# Substitutions in a minibinder against a Rieske domain protein

The starting design is a helical minibinder of 82 residues that lays its first and third helices against loops and strands of its target, a Rieske domain-containing protein from Pseudomonadota.

Target sequence: MAYENVCKQSLLYEGELVPCKLGDQEIVIMWPDGGKPKAYEARCPHEGVSLGRGDFNGRILYCTAHGWVFDGHSGKCLQPTGWAMKEYPMRLENGMVQVDIAGG

Starting binder sequence: GPRERRRIIREGRREARAAMVAKYPFLAKDPEFEIGIIFFFKAFARATAGVSDEEAERLMERAKERFAELQEPRAERLEREQ

Folding the sequences together gives this model.
Amino acid sequence: MAYENVCKQSLLYEGELVPCKLGDQEIVIMWPDGGKPKAYEARCPHEGVSLGRGDFNGRILYCTAHGWVFDGHSGKCLQPTGWAMKEYPMRLENGMVQVDIAGG
Amino acid sequence: GPRERRRIIREGRREARAAMVAKYPFLAKDPEFEIGIIFFFKAFARATAGVSDEEAERLMERAKERFAELQEPRAERLEREQ
């Protein structure tokens, strides 16, 4: 378990998606309306396309490659079903967002 | 600036969604409605990239009305099909 800084906490807003990196690892912080921010692997499970370039409206994340739709609260794919974004443990510490990519 | 523009769009999007869901509660669980929100407000952002934040905020008021007008026919059809 090794939490590392990935971005400033001040970049997070409810209803927004924040792309960030830890080394070569692409990460997205997704904060759904009425929920909590969570960290995910930025790779779409389908083709590995970056979810950091996806469109998020506070409720769903729309992947631009093949139109996969993820639920903003659960990270589960709604269209098609059976897939999910890979979540990483996340915490807020000293004004920073920290993520443990080994813990995912 | 870019931060203020994101706020204007985020808040306008929330308000537009809220107005439609208040009238048609079944839209809260309709993925096509949520995708429609994404594309409409992405188009707004693109169309207003060259204007001031103050003008974008004024244009957002008309945009929310236009969004409702565009979504109403589908919502009424779905309501009849309930």
């Amino acid at each position: 378990m090794a939490y590392e800084n990935v971005c400033k906490q001040s970049l997070l807003y409810e209803g927004e998606l924040v792309p960030c990196k830890l080394g070569d690892q692409e990460i997205v912080i997704m904060w759904p309306d009425g929920g909590k921010p969570k960290a995910y692997e930025a790779r779409c499970p389908h083709e590995g396309v970056s979810l950091g370039r996806g469109d998020f409206n506070g409720r769903i994340l729309y992947c631009t490659a093949h139109g996969w739709v993820f639920d903003g609260h659960s990270g589960k794919c709604l269209q098609p079903t059976g897939w999910a974004m890979k979540e990483y443990p996340m915490r807020l510490e000293n004004g920073m967002v920290q993520v443990d990519i080994a813990g995912g | 600036g870019p931060r203020e523009r994101r706020r204007i769009i985020r808040e306008g999007r929330r308000e537009a969604r809220a107005a439609m869901v208040a009238k048609y509660p079944f839209l809260a669980k309709d993925p096509e409605f949520e995708i429609g929100i994404i594309f409409f407000f992405k188009a707004f952002a693109r169309a207003t990239a060259g204007v001031s934040d103050e003008e974008a905020e004024r244009l957002m008021e008309r945009a929310k009305e236009r969004f409702a007008e565009l979504q109403e026919p589908r919502a009424e059809r779905l309501e009849r099909e309930q």

Along helix 1, Arg3, Arg6, Arg10, Arg13, Arg14 and Arg17 face a polar surface that includes the target's Tyr13, Glu16, Asp33 and Asn57. On helix 3, Ile35, Ile38 and Phe39 cover the target's Ile60 and Tyr62, flanked by salt bridges from Glu34 and Lys42. All structures and binding changes here come from a computational model's assessment of each variant, not from measurement.

Each variant is made from, and compared with, the best design so far, called the template. Residues belong to the binder unless assigned to the target.

1. What comes of valine in place of Pro31, a helix 3 residue that only grazes target Ile60 and Gln79? Predicted affinity rises sharply, and this variant becomes the template. Val31 settles against target Val69, Leu78 and Gln79, so its compact, branched side chain probably extends the nonpolar contact to a patch that proline leaves uncovered.

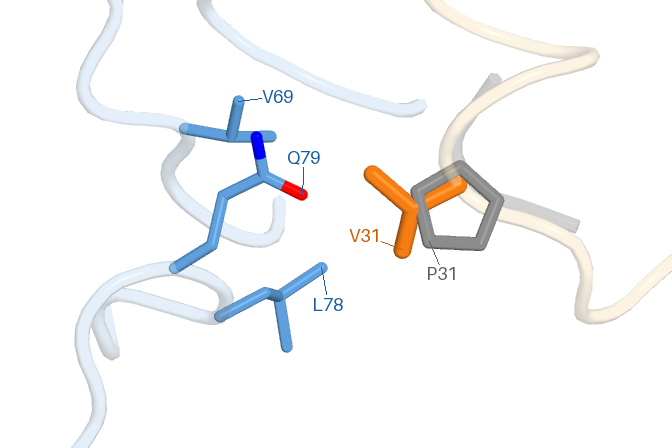
Valine (orange) in place of Pro31 (gray), with target Val69, Leu78 and Gln79 in blue. Only one of the repeated predictions is pictured each time, with dashes for its possible hydrogen bonds; the text follows the consensus of the predictions, so the two can differ.

2. Ala28 brushes target Arg59, and Ile35 rests on target Tyr62 and Val69. What happens with glutamate in place of Ala28 and histidine in place of Ile35? The variant ranks far lower. Glu28 hydrogen-bonds through its backbone to target Arg59, while His35 keeps only target Tyr62. A polar ring may suit this nonpolar patch poorly, though the two effects are not separated.

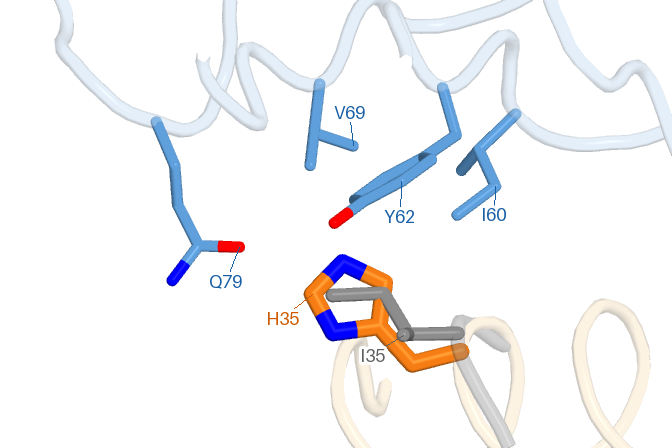
Histidine in place of Ile35, near target Ile60, Tyr62, Val69 and Gln79.

3. Arg13 hydrogen-bonds to the backbone of target Gly15 and Asn57, Met20 has no steady contact, and Ile38 lies on target Asp55, Asn57 and Ile60. How does leucine in place of Arg13 fare, with phenylalanine in place of both Met20 and Ile38? The calculation strongly disfavors the combination. Phe38 adds contact with target Tyr62, but Leu13 cannot make arginine's hydrogen bonds, and Arg14 and Glu34 also lose hydrogen bonding. These losses may outweigh new contacts at Arg3 and Arg10.

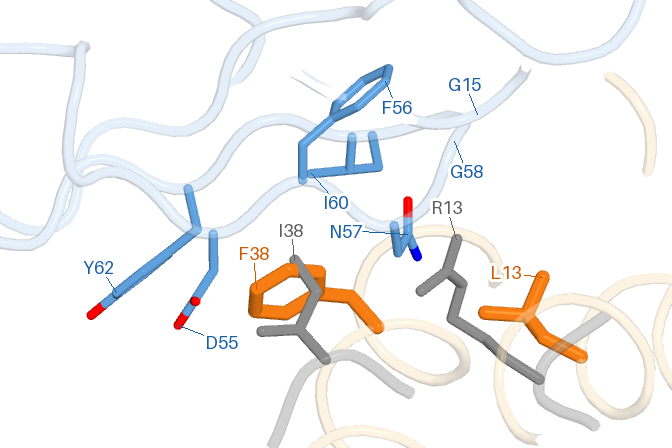
Phenylalanine in place of Ile38 and leucine in place of Arg13, near target Gly15, Asn57 and Tyr62.

4. What about tyrosine in place of Val31, with leucine in place of both Met20 and Ile37? Val31 meets target Val69, Leu78 and Gln79, Ile37 skims target Asn57, and Met20 has no lasting partner. Predicted affinity falls steeply. Tyr31 retains only target Leu78, and Ile35 loses target Val69, although Arg3 gains packing on target Tyr13. The leucines add no contacts, and the ring may be too bulky for its site.

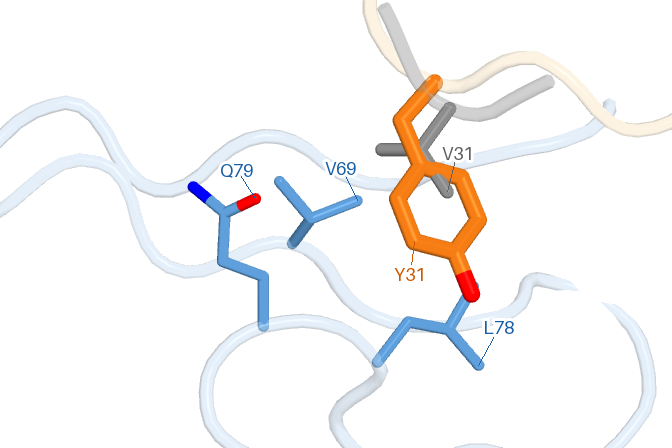
Tyrosine in place of Val31, near target Val69, Leu78 and Gln79.

5. Does leucine in place of Ile37 matter alone, given that this isoleucine scarcely reaches target Asn57? It is predicted to impair binding. Leu37 makes the same faint contact, so the contacts do not explain the result.

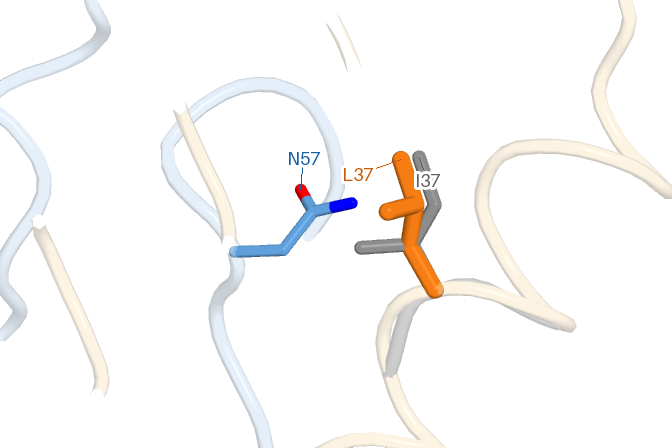
Leucine in place of Ile37, beside target Asn57.

6. Glu34 hydrogen-bonds to target Asn57, pairs with target Arg59 and lies on target Ile60. Ile37 grazes target Asn57, and Lys42 pairs with target Asp55. What follows from leucine in place of all three? The variant is predicted to bind much worse, and the model cannot place it reliably. Removing charged partners from both sides of the nonpolar patch is a plausible cause.

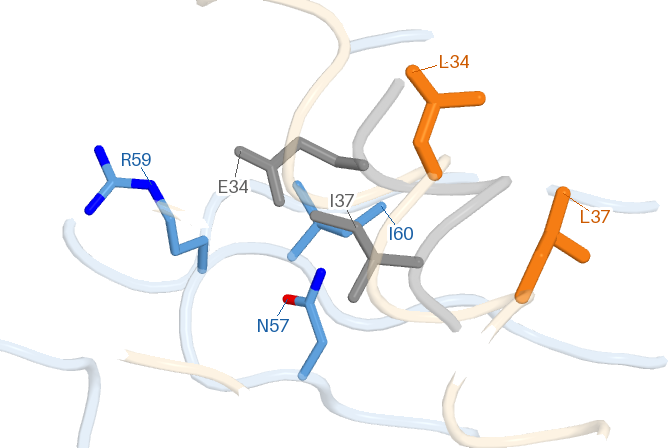
Leucines in place of Glu34 and Ile37, laid onto the template's pose near target Asn57, Arg59 and Ile60.

7. How does helix 3 respond to methionine in place of Glu34, leucine in place of Ile35 and tryptophan in place of Ile38? Together the old residues cover target Asp55, Asn57, Arg59, Ile60, Tyr62 and Val69. The variant ranks far lower, with no dependable binding arrangement. Lost polar bonds and crowding by tryptophan could both contribute.

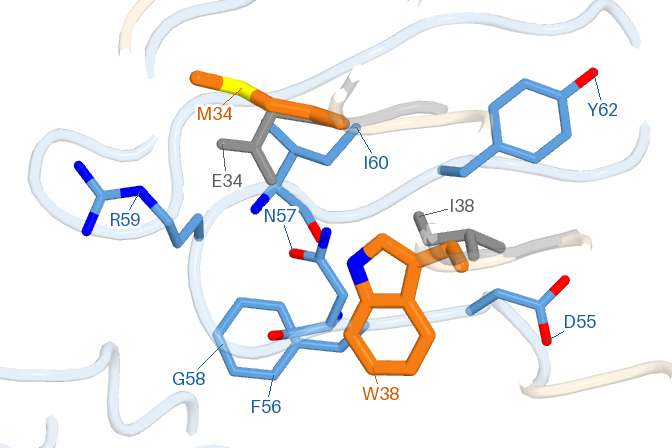
Tryptophan in place of Ile38 and methionine in place of Glu34, laid onto the template's pose near target Asn57, Ile60 and Tyr62.

8. Arg13 and Arg14 hydrogen-bond to the target's backbone, Arg14 also pairs with target Asp33, and Ile38 sits on target Asp55, Asn57 and Ile60. What is the effect of lysine in place of each arginine and leucine in place of Ile38? Predicted affinity falls greatly, and the binder's position becomes uncertain. Charge is preserved, which suggests that side-chain shape or arginine's broad hydrogen-bonding group matters.

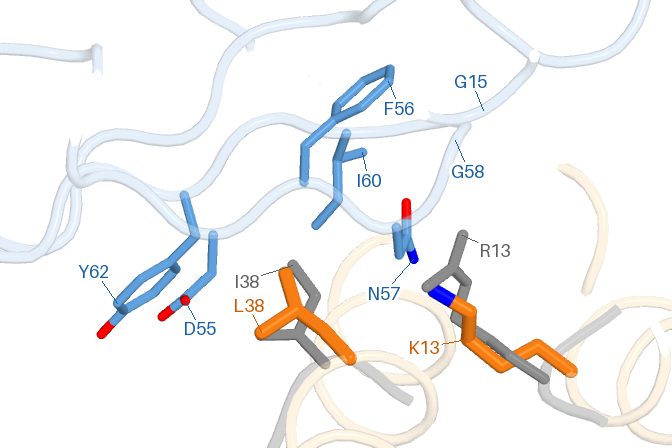
Leucine in place of Ile38 and lysine in place of Arg13, near target Gly15, Asp55, Asn57 and Ile60.

9. What results from arginine in place of Pro2, glutamate in place of Ala28 and glutamine in place of Leu70? Ala28 lightly touches target Arg59, and the others lack steady contacts. The variant is predicted to bind better, and all three substitutions enter the template. The backbone of Glu28 hydrogen-bonds to target Arg59, which loses its salt bridge to Glu34. The new bond may help, but it also appears in the disfavored variant 2, and no single substitution can take the credit.

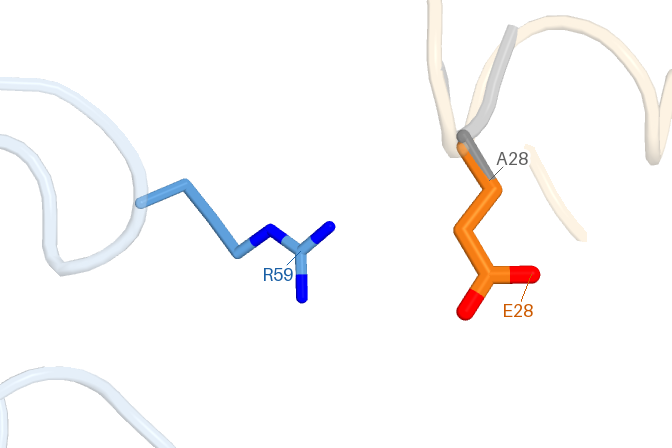
Glutamate in place of Ala28, beside target Arg59.

10. Glu28 now bonds to target Arg59, while Ile37 still skims target Asn57. Where do alanine in place of Glu28 and leucine in place of Ile37 leave the design? It ranks lower. Ala28 holds no steady contact, and Arg13 loses its bond to target Gly15. Since Leu37 alone is disfavored in variant 5, this does not establish the value of Glu28.

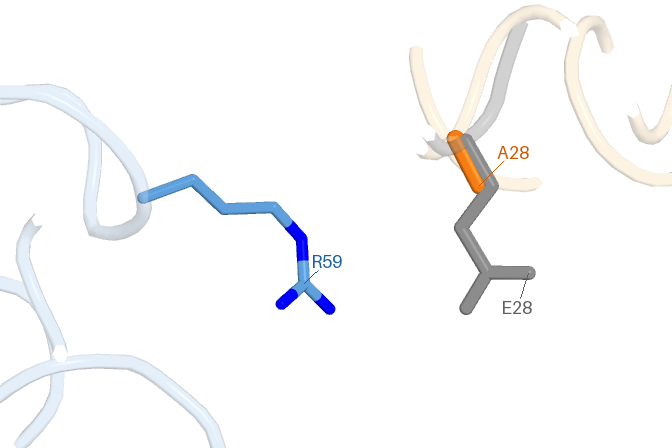
Alanine in place of Glu28, beside target Arg59.

11. What about tyrosine in place of Arg14, which bonds to target Glu14 and Asp33, and proline in place of Glu28, the partner of target Arg59? The pair is predicted to impair binding severely. Tyr14 leans on target Asp33 without the salt bridge or backbone hydrogen bond, and Pro28 has no lasting contact. Either loss could contribute, as could proline straining helix 2.

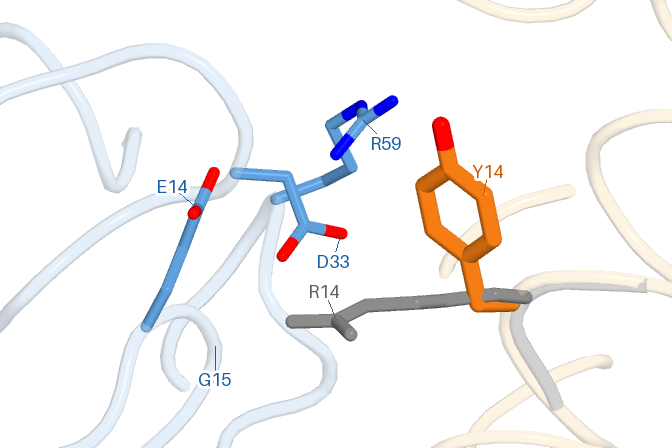
Tyrosine in place of Arg14, near target Glu14, Gly15, Asp33 and Arg59.

12. Arg6 forms a salt bridge with target Glu16, and Glu34 hydrogen-bonds to target Asn57. How do lysine in place of Arg6 and methionine in place of Glu34 fare? They are strongly disfavored, and no trustworthy complex emerges. Lysine keeps its position's charge, making the loss of glutamate's carboxylate the likelier cause, though it is not isolated.

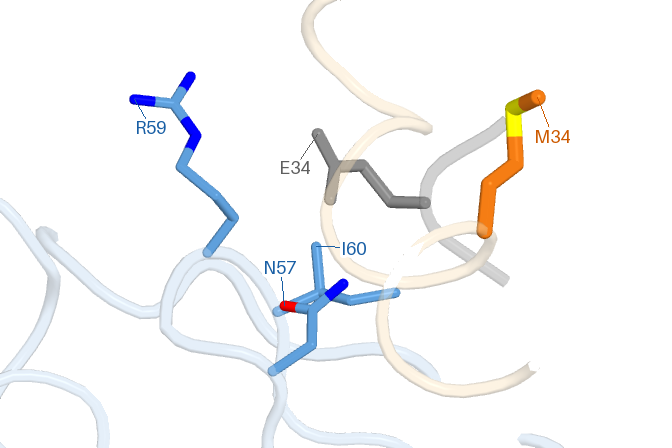
Methionine in place of Glu34, laid onto the template's pose near target Asn57, Arg59 and Ile60.

13. What happens with lysine in place of Arg13, which bonds to the backbone of target Gly15 and Asn57, and aspartate in place of Glu32, which brushes target Gln79? Predicted affinity falls sharply. Lys13 only grazes target Phe56 and Asn57, and Asp32 has no steady partner, although Val31 regains contact with target Val69. Lysine probably cannot span the backbone groups that arginine joins.

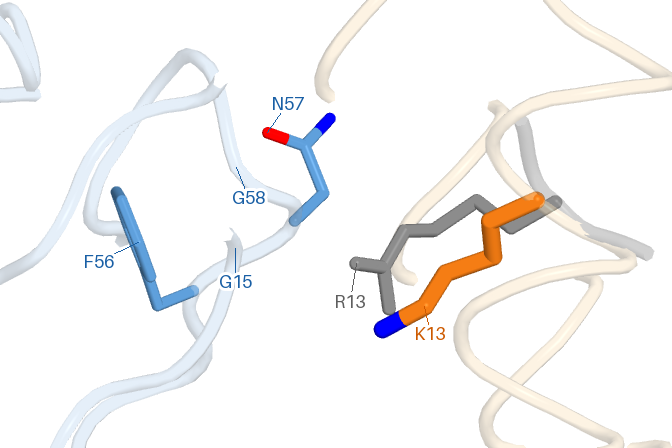
Lysine in place of Arg13, near target Gly15, Phe56, Asn57 and Gly58.

14. Neither Ala47 in helix 3 nor Arg62 in helix 4 steadily touches the target. What comes of serine in place of Ala47 and glutamate in place of Arg62? The calculation favors the pair, and both join the template. They too make no steady contact, but Arg17 gains a salt bridge to target Asp33 and a hydrogen bond to the backbone of target Asn57, while Val31 meets target Val69. Any benefit is presumably indirect, perhaps through a shift in how the helices sit.

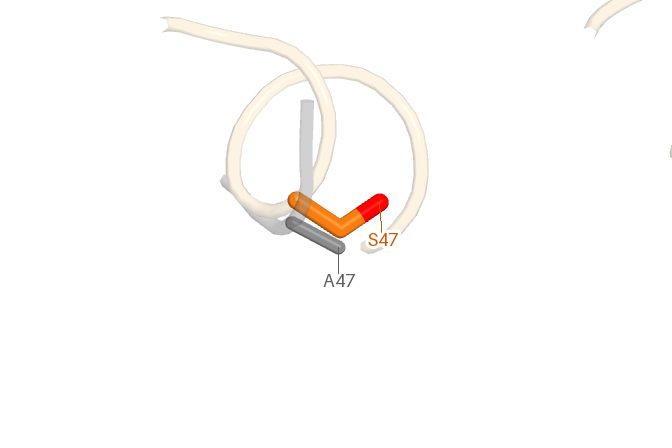
Serine in place of Ala47, with no target residue close enough to draw.

15. Arg10 engages target Tyr13 and Glu16, Arg17 links target Asp33 and Asn57, and Glu34 also bonds to that asparagine. What follows from proline in place of both arginines and aspartate in place of Glu34? The variant ranks far lower and cannot be positioned with confidence. Prolines likely disrupt helix 1 as well as removing its salt bridges, and aspartate may be too short to replace glutamate.

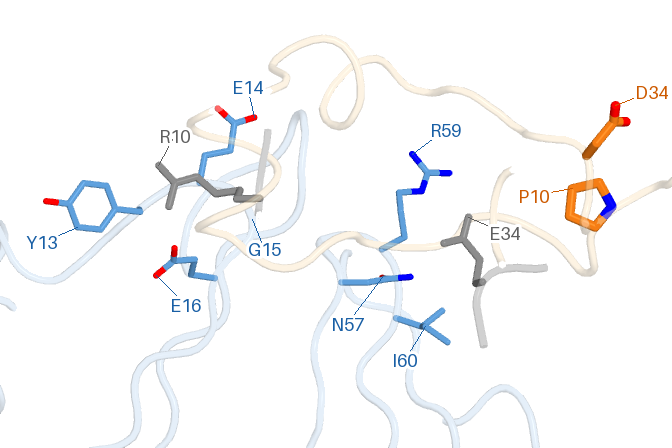
Aspartate in place of Glu34 and proline in place of Arg10, laid onto the template's pose near target Tyr13, Glu16 and Asn57.

16. How does the current template take tyrosine in place of Val31, which rests on target Val69, and leucine in place of Ile37, which skims target Asn57? It is predicted to bind much worse. Tyr31 lies on target Ile60 and Leu78 instead, Arg13 loses its bonds to the target's backbone, and Arg14 no longer packs against target Asp33. The fall exceeds that for Leu37 alone on an earlier template, suggesting that the large ring unsettles the interface.

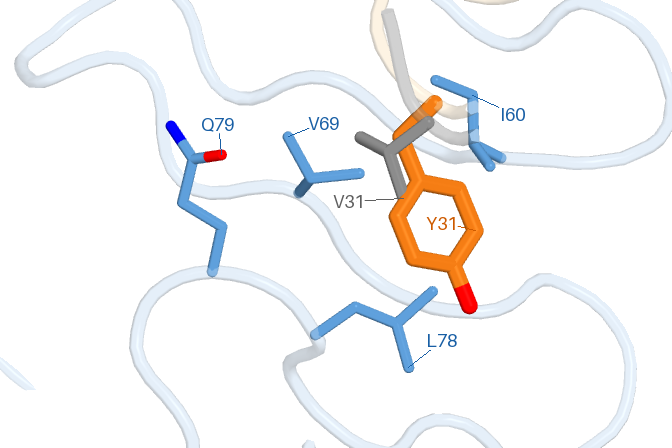
Tyrosine in place of Val31, near target Ile60, Val69, Leu78 and Gln79.

17. Lys42 lies against target Asp55 and forms a salt bridge with it. What does leucine in place of Lys42 do alone? Predicted affinity falls. Leu42 still touches the aspartate but cannot pair with its charge, so the salt bridge appears to be the useful part of this contact.

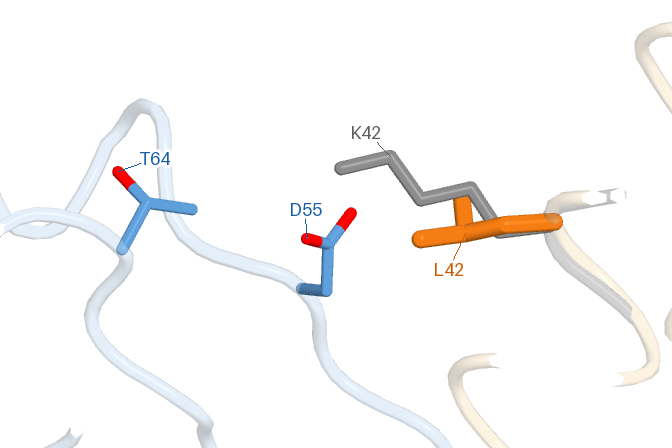
Leucine in place of Lys42, near target Asp55 and Thr64.

18. What about tryptophan in place of Arg3, which hydrogen-bonds to target Tyr13 and rests against it? Predicted binding is about the same, and the template keeps Arg3. Trp3 preserves the packing without the hydrogen bond, so either that bond adds little or the broad ring makes up for it.

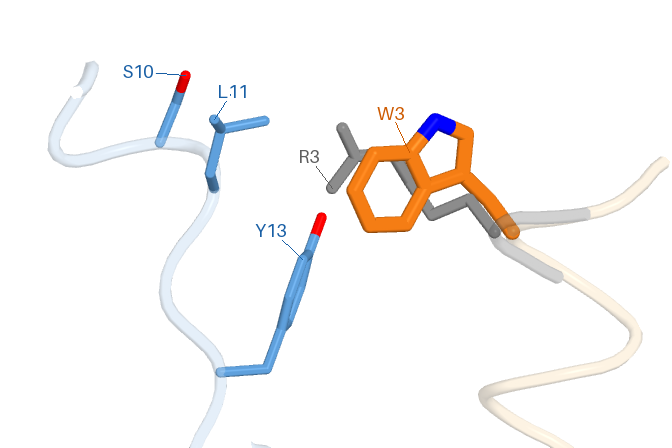
Tryptophan in place of Arg3, near target Ser10, Leu11 and Tyr13.

19. Arg17 bonds to target Asp33 and Asn57 but also lies against the like-charged target Arg59. How does serine in place of Arg17 fare? It is predicted to impair binding. Ser17 hydrogen-bonds to target Arg59, and Glu34 regains its salt bridge there. Relieving the repulsion apparently does not repay the loss of arginine's longer-reaching bonds.

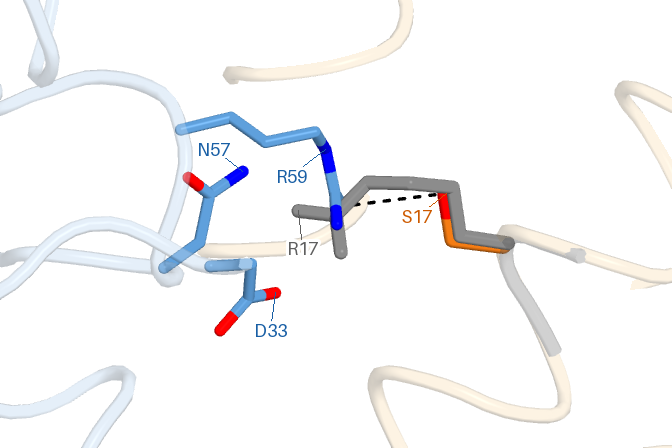
Serine in place of Arg17, near target Asp33, Asn57 and Arg59.

The best design overall is variant 14, which carries Arg2, Glu28, Val31, Ser47, Glu62 and Gln70. It ranks far higher than the starting design, and its interface is predicted with confidence.

Final binder sequence: GRRERRRIIREGRREARAAMVAKYPFLEKDVEFEIGIIFFFKAFARSTAGVSDEEAERLMEEAKERFAEQQEPRAERLEREQ

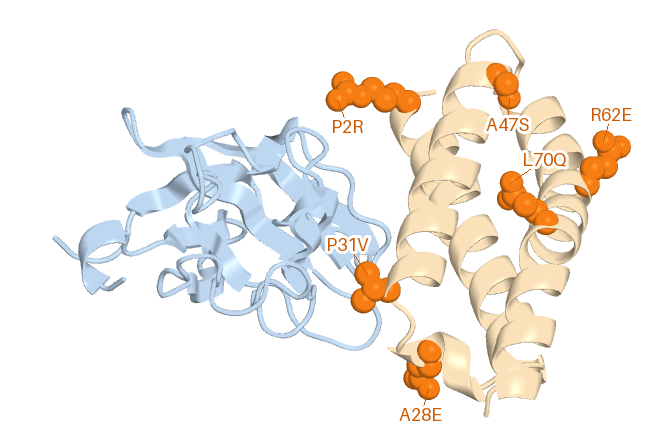
The final complex, with the target in pale blue, the binder in pale orange and side chains that differ from the start as orange spheres.

Against this target, the predictions favor an arginine-rich helix beside a helix of closely fitted nonpolar residues. On helix 1, Arg6 and Arg10 pair with target Glu16, Arg14 and Arg17 pair with target Asp33, and Arg13 joins the backbone of two target loops. Of these, only Arg17 is tested alone. Position 3 accepts either arginine or tryptophan against target Tyr13.

On helix 3, the clearest predicted gain comes from a small, branched nonpolar residue at position 31, near target Val69. Ile35, Ile38 and Phe39 continue that surface over target Ile60 and Tyr62. At its edges, the calculation favors glutamate at 34 for target Asn57 and a positive charge at 42 for target Asp55.

The predictions argue against leucine at 37 or 42 and serine at 17. With less certainty, because the substitutions come in groups, they also argue against rings at 31, 35 or 38, prolines within helix 1, and replacing Arg13, Arg14 or Glu34, even with residues of the same charge.